# Editing a minibinder against a Pseudomonas histidine kinase

The site on this target, a multi-sensor signal transduction histidine kinase from Pseudomonas, posed a problem of mixed chemistry. Its helices displayed leucine, methionine and tyrosine side chains beside acidic and basic ones, so a binder had to cover an oily surface while accommodating the charges around it. All structures and binding outcomes here were computed predictions, not measurements.

Target sequence, possibly a single domain of the protein: MSDTAMHYELPQHAHTRLLEARDSLRLLDSYVNKTDVLCNPSMLIGYVSMLQSALQEVINASTPAEPRNTFIRKADELGFVALNPKEQHLIEQLRWISLEGREDVYAMATRIRHIKPWVREAEPSDNT

Starting minibinder, 79 residues: SKKDHFEMIYYLAKADDDVKDVMPEIEKILKEESGGKDGEIDFSNLKPEVFLKLAKVIGKKSIEIKRALLLHYRYFKNN

The starting binder met the target through D4, H5, M8 and L12 on helix 1, D16 in a loop, and E64, I65, R67, A68, L71, H72, R74 and Y75 on helix 4. Each variant was made from the best design so far and compared with it.

## 1. D4→F

With D4→F in helix 1, computed binding went down. The aspartate had rested against target M43, and the phenylalanine also reached target L28, Y31 and C39. However, binder M8 lost target M43, and the salt bridge from binder D16 to target K34 broke. The ring may have gained its contacts at the expense of others.

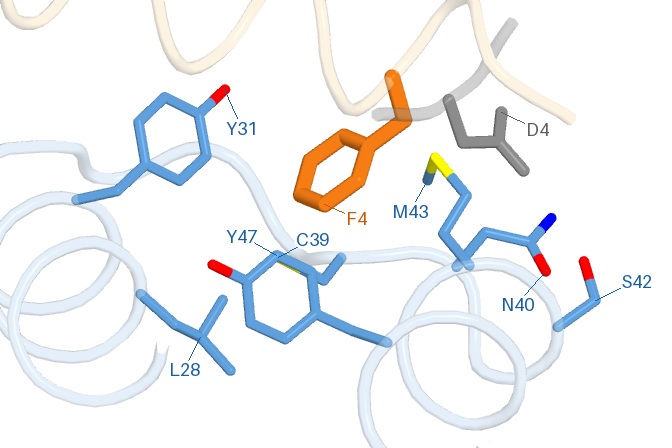
Binder D4→F, with the old side chain gray, the new one orange and target residues, including L28, Y31, C39 and M43, blue. Throughout, dashed lines are the polar contacts of just the one model drawn; the text counts only contacts that most of the models share.

## 2. M8→F and E64→H

Pairing M8→F in helix 1 with E64→H in helix 4 made the modelled interface deteriorate. F8 kept the methionine's contacts with target L27, Y31, M43 and Y47 and added L28. H64 formed hydrogen bonds to target D23 and R26, replacing a repulsion with the former and a salt bridge with the latter. Binder L12 lost target S30 and K34. This variant alone could not separate the two edits.

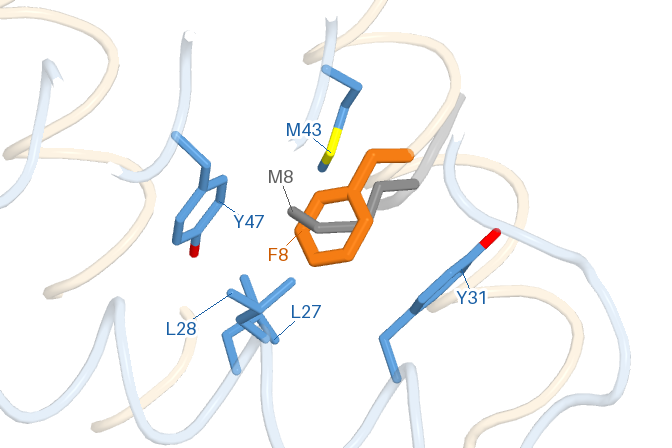
Binder M8→F among target L27, L28, Y31, M43 and Y47.

## 3. L12→F

The helix 1 edit L12→F sent computed binding down. Leucine had touched target L27, S30, Y31 and K34, whereas phenylalanine exchanged S30 and K34 for L28 and Y47. Binder D16 also lost its salt bridge to target K34. The added nonpolar contact apparently did not repay the loss at the polar edge.

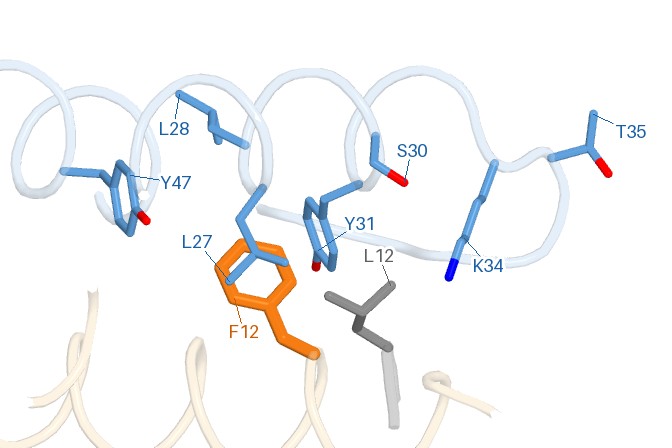
Binder L12→F beside target L27, L28, S30, Y31, K34 and Y47.

## 4. S44→D

After S44→D in a binder loop, the modelled interface deteriorated. Neither serine nor aspartate made lasting contact with the target, so the contacts did not explain the result.

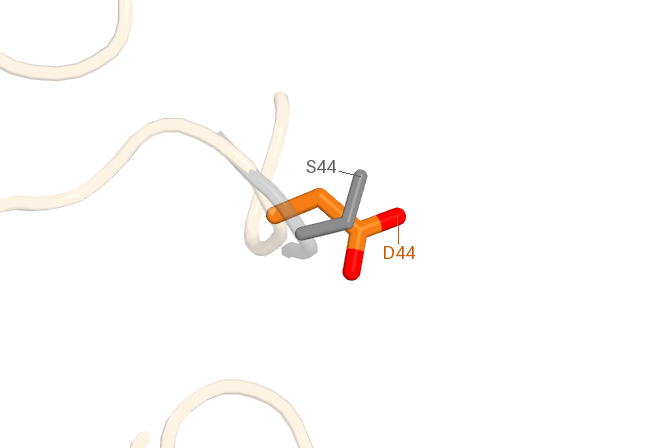
Binder S44→D, with no target residue near enough to be drawn.

## 5. L71→F

L71→F enlarged a helix 4 side chain, and computed binding went down. Leucine had sat against target E20, A21, M50 and A54, and the ring added S24 and L51. Contacts also shifted far away: binder Y11 gained target Y31 and T35, binder M8 traded target L27 for L28, and binder L12 and D16 lost target K34. The extra bulk may have changed how the whole binder sat.

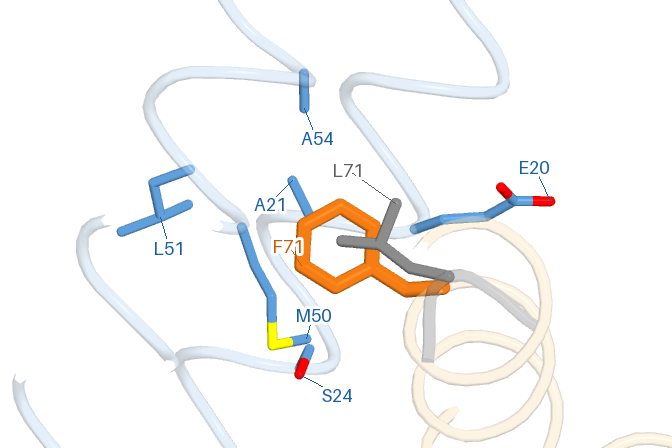
Binder L71→F with target E20, A21, S24, M50, L51 and A54.

## 6. M8→F

When M8→F was made alone, the modelled interface deteriorated sharply, and the binder could not be placed reliably. Flexible methionine probably fitted among target L27, Y31, M43 and Y47 more readily than a rigid ring. The same edit had cost less in variant 2, suggesting that E64→H partly cushioned it.

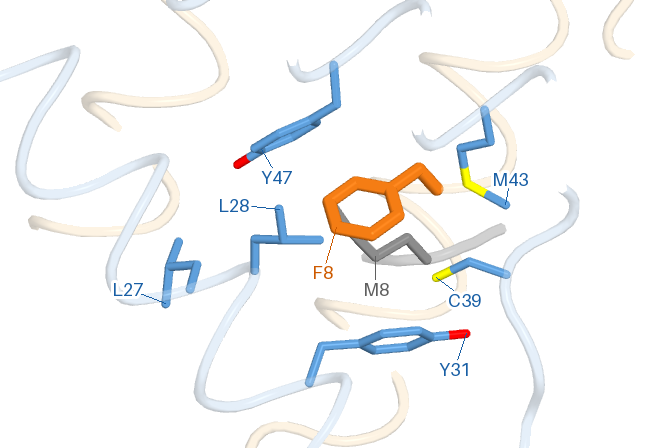
Binder M8→F near target L27, L28, Y31, C39, M43 and Y47.

## 7. Y75→M

Y75→M in helix 4 brought computed binding down. Tyrosine had lain across target S49, M50 and S53, while methionine reached only M50. A new contact between binder I9 and target L27 did not compensate. A broad ring seemed better suited to covering this stretch of target helix.

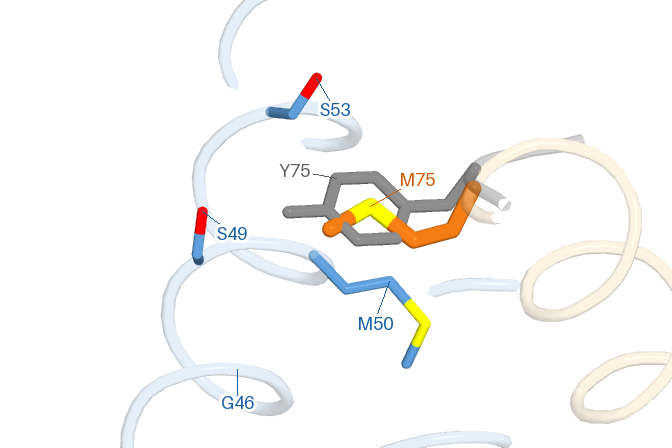
Binder Y75→M facing target G46, S49, M50 and S53.

## 8. M8→Y and E64→D

With M8→Y and E64→D together, computed binding went down steeply, leaving no dependable arrangement of the complex. Tyrosine put a ring and a hydroxyl where methionine had nestled, and aspartate shortened the acid that had paired with target R26. The result fitted a poor tolerance for rings at binder position 8, although either edit could have contributed.

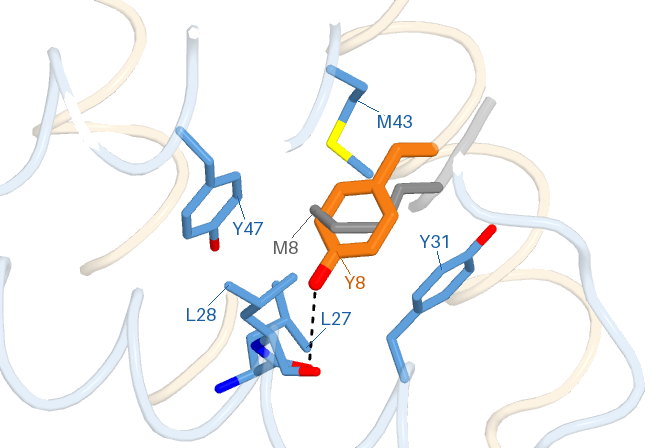
Binder M8→Y among target L27, L28, Y31, M43 and Y47.

## 9. R74→P

R74→P in helix 4 caused the modelled interface to deteriorate. Arginine had formed a salt bridge with target E57 and leaned on target R17 despite their shared charge. Proline lost the bridge and only grazed R17. Binder Y75 gained a hydrogen bond to target S49, but binder D16 lost its bridge to target K34. The missing charge pairs and proline's strain on a helix were both plausible causes.

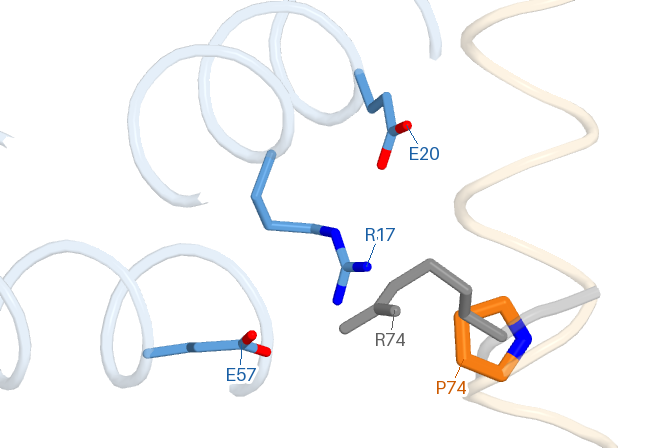
Binder R74→P near target R17, E20 and E57.

## 10. A68→N and L71→N

The helix 4 edits A68→N and L71→N drove computed binding far down, and the binder's position became uncertain. Alanine had touched target S24 and L27, and leucine had covered the patch around target M50 and A54. Burying amides there probably cost hydrogen bonds to water without replacing them, though neither edit was tested alone. The starting design remained the best design so far.

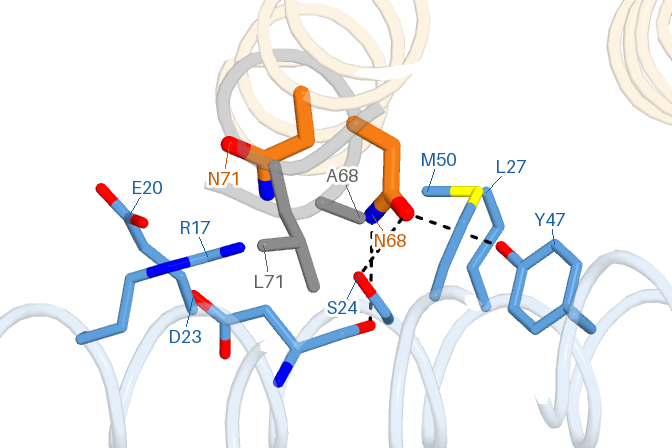
Binder A68→N and L71→N with target E20, D23, S24, L27, Y47 and M50.

## 11. A68→P and H72→F

With A68→P and H72→F in helix 4, the modelled interface improved. Proline kept the alanine's contacts with target S24 and L27 and added D23. Phenylalanine kept the histidine's contacts with target Y47 and M50 and added L27, placing a nonpolar ring on a largely nonpolar patch.

Elsewhere, binder Y11 settled against target Y31 and T35 and formed a hydrogen bond to the backbone of target K34. Binder L12 and D16 lost their contacts with K34, and binder E64 no longer sat close to the like charge of target D23. Fuller packing and less repulsion may both have helped, but the credit could not be divided between the edits. Both were carried forward in the best design so far.

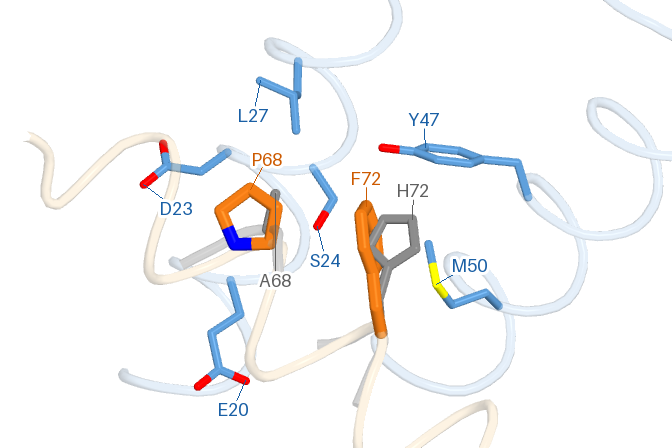
Binder A68→P and H72→F against target D23, S24, L27, Y47 and M50.

## 12. L71→S and F72→I

Combining L71→S with F72→I made the modelled interface deteriorate severely, and no trustworthy placement emerged. Serine offered little to replace the leucine's packing against target E20, M50 and A54, while isoleucine lacked the flat face that had met target L27, Y47 and M50. Together they probably removed too much nonpolar surface.

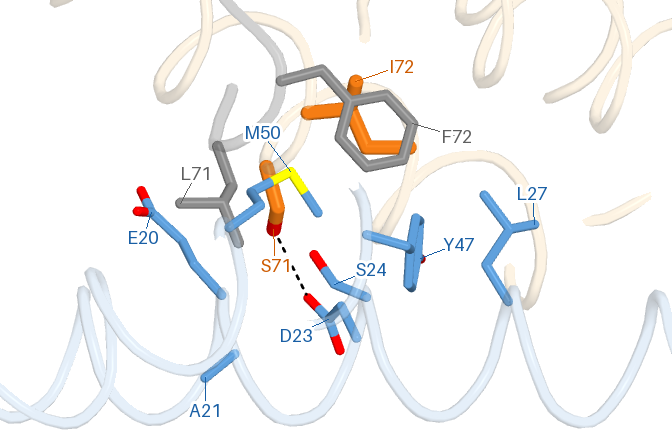
Binder L71→S and F72→I near target E20, A21, L27, Y47 and M50.

## 13. D4→L and F72→L

D4→L and F72→L took computed binding down by a large margin. L4 kept target M43 and added N40, while L72 held target Y47 and M50 but lost L27. Binder M8 lost target L27 as well. Uncovering that leucine may have outweighed the gains, which included a hydrogen bond from binder H5 to the backbone of target M43. Each edit's share remained unresolved.

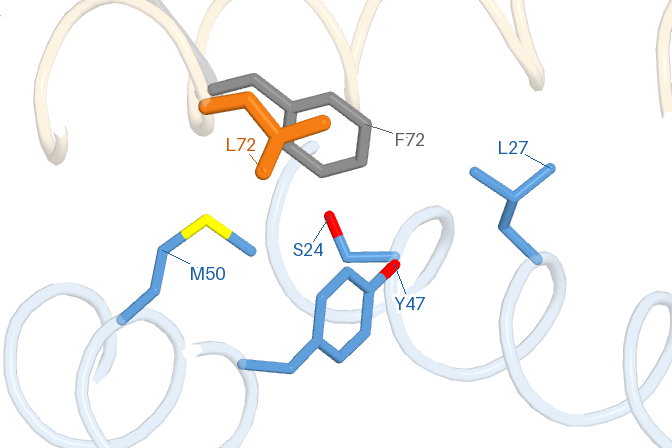
Binder F72→L with target S24, L27, Y47 and M50.

## 14. R67→L and R74→Y

After R67→L and R74→Y in helix 4, the modelled interface deteriorated greatly, with no reliable binding geometry. In the best design so far, R67 had lain along target L19 and E20 and formed a salt bridge with D23, while R74 had paired with target E20. Removing both positive charges likely left those acids without partners.

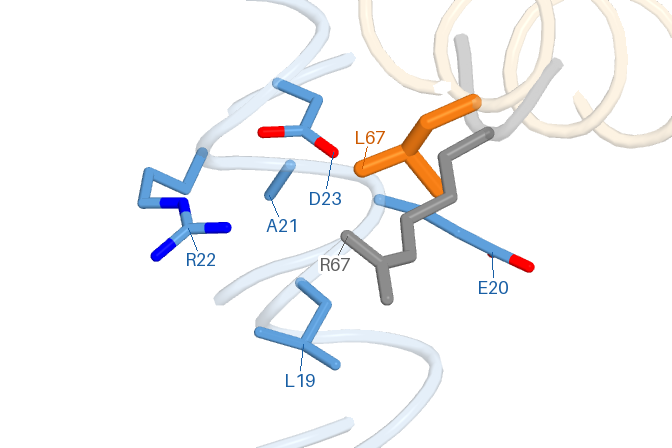
Binder R67→L, overlaid on the earlier design's pose, beside target L19, E20, R22 and D23.

## 15. F72→Y

F72→Y added only a hydroxyl, and computed binding went down. Tyrosine retained target Y47 and M50 and formed a hydrogen bond to Y47, but lost L27. Binder L71 also lost target A54, and binder Y11 lost its hydrogen bond to target K34. The patch seemed to prefer a wholly nonpolar ring, even with a hydrogen bond available.

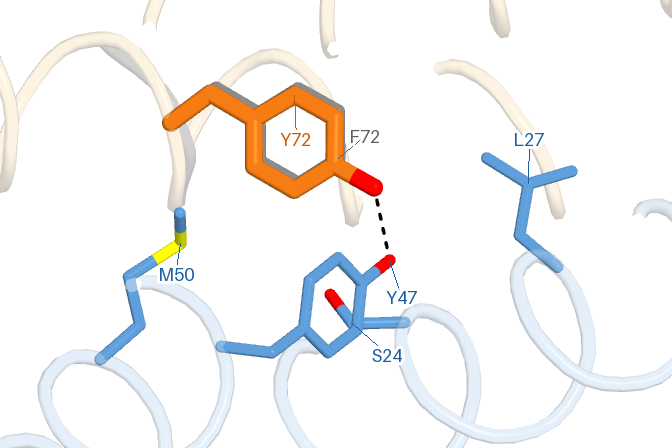
Binder F72→Y beside target S24, L27, Y47 and M50.

## 16. L71→T and R74→Q

The variant carrying L71→T and R74→Q saw computed binding go down sharply, and its placement on the target was unresolved. Threonine was shorter and more polar than the leucine facing target M50 and A54, and neutral glutamine could not keep the salt bridge to target E20. Either loss could have mattered.

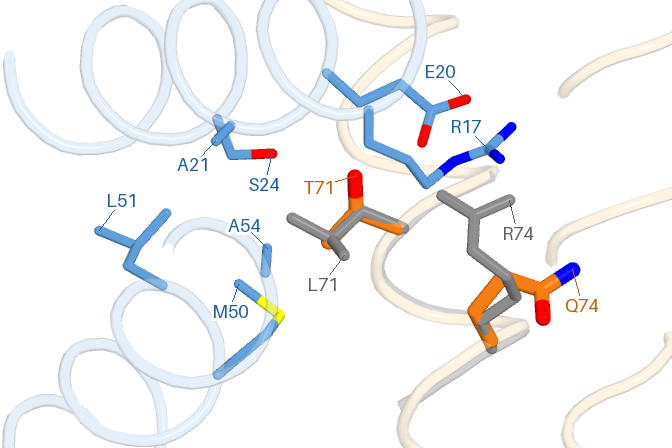
Binder L71→T and R74→Q, overlaid on the earlier design's pose, near target R17, E20, M50 and A54.

## 17. H5→W

With H5→W in helix 1, computed binding went up. Histidine had touched only target Y47 in the best design so far, whereas tryptophan spread across target M43, G46, Y47 and M50. Binder Y75 also gained target G46, while binder Y11 lost its hydrogen bond to target K34. Having no side chain, G46 probably left a hollow between the methionines that suited the broad indole ring. The edit was carried forward.

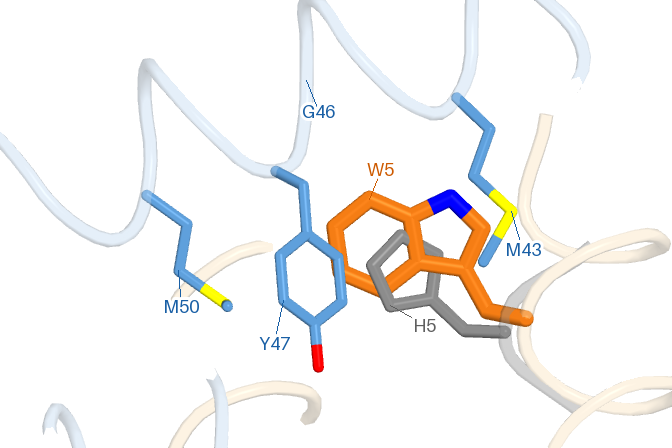
Binder H5→W against target M43, G46, Y47 and M50.

## 18. P68→V

P68→V in helix 4 made the modelled interface deteriorate markedly. Valine touched the same target residues as proline, D23, S24 and L27. Nearby, binder R67 lost its packing against target D23, and binder E64 returned beside that acid while regaining a salt bridge to target R26. Branched valine may have shifted the helix, but the contacts did not fully explain so large a loss.

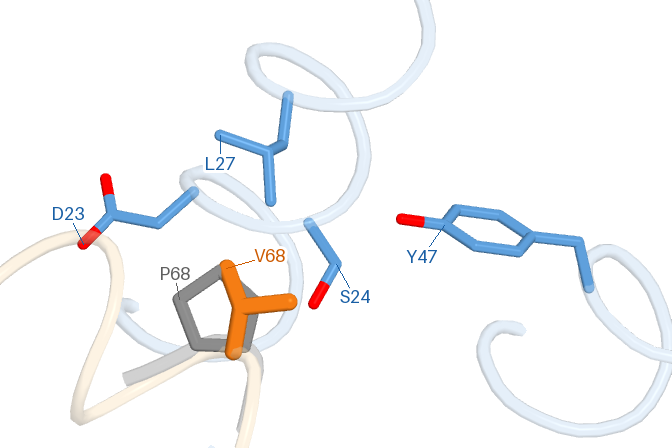
Binder P68→V with target D23, S24, L27 and Y47.

## The resulting design

The best design overall was variant 17, carrying H5→W, A68→P and H72→F. Its computed binding was far above that of the start, and its interface was predicted with confidence.

Final sequence: SKKDWFEMIYYLAKADDDVKDVMPEIEKILKEESGGKDGEIDFSNLKPEVFLKLAKVIGKKSIEIKRPLLLFYRYFKNN

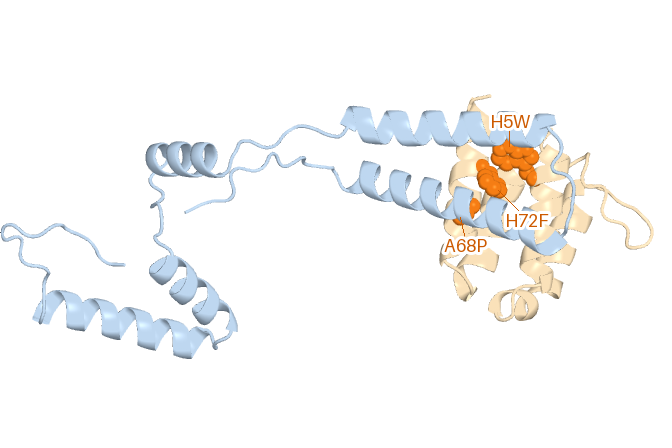
The whole final complex, with the target pale blue, the binder pale orange and the side chains of binder W5, P68 and F72 as orange spheres.

## What the target wanted from a binder

The predictions favored a closely fitted nonpolar center. On binder helix 1, this meant a broad aromatic at position 5 over target M43, G46, Y47 and M50, a flexible methionine at 8, and leucine at 12, with Y11 covering target Y31 and T35. On helix 4, it meant compact proline at 68, leucine at 71 against target M50 and A54, phenylalanine at 72 against target Y47 and M50, and tyrosine at 75.

At the charged edge, the predictions favored keeping the binder's arginines: R67 paired with target D23, and R74 with target E57 or E20. They disfavored rings at binder positions 4, 8, 12 and 71, valine at 68 and a hydroxyl on the ring at 72. Polar residues at 71 and aliphatic ones at 72 also fared poorly, though only tested alongside other edits. Touching more of the target was no guarantee of better computed binding, since bulkier side chains often gained contacts while established ones slipped away.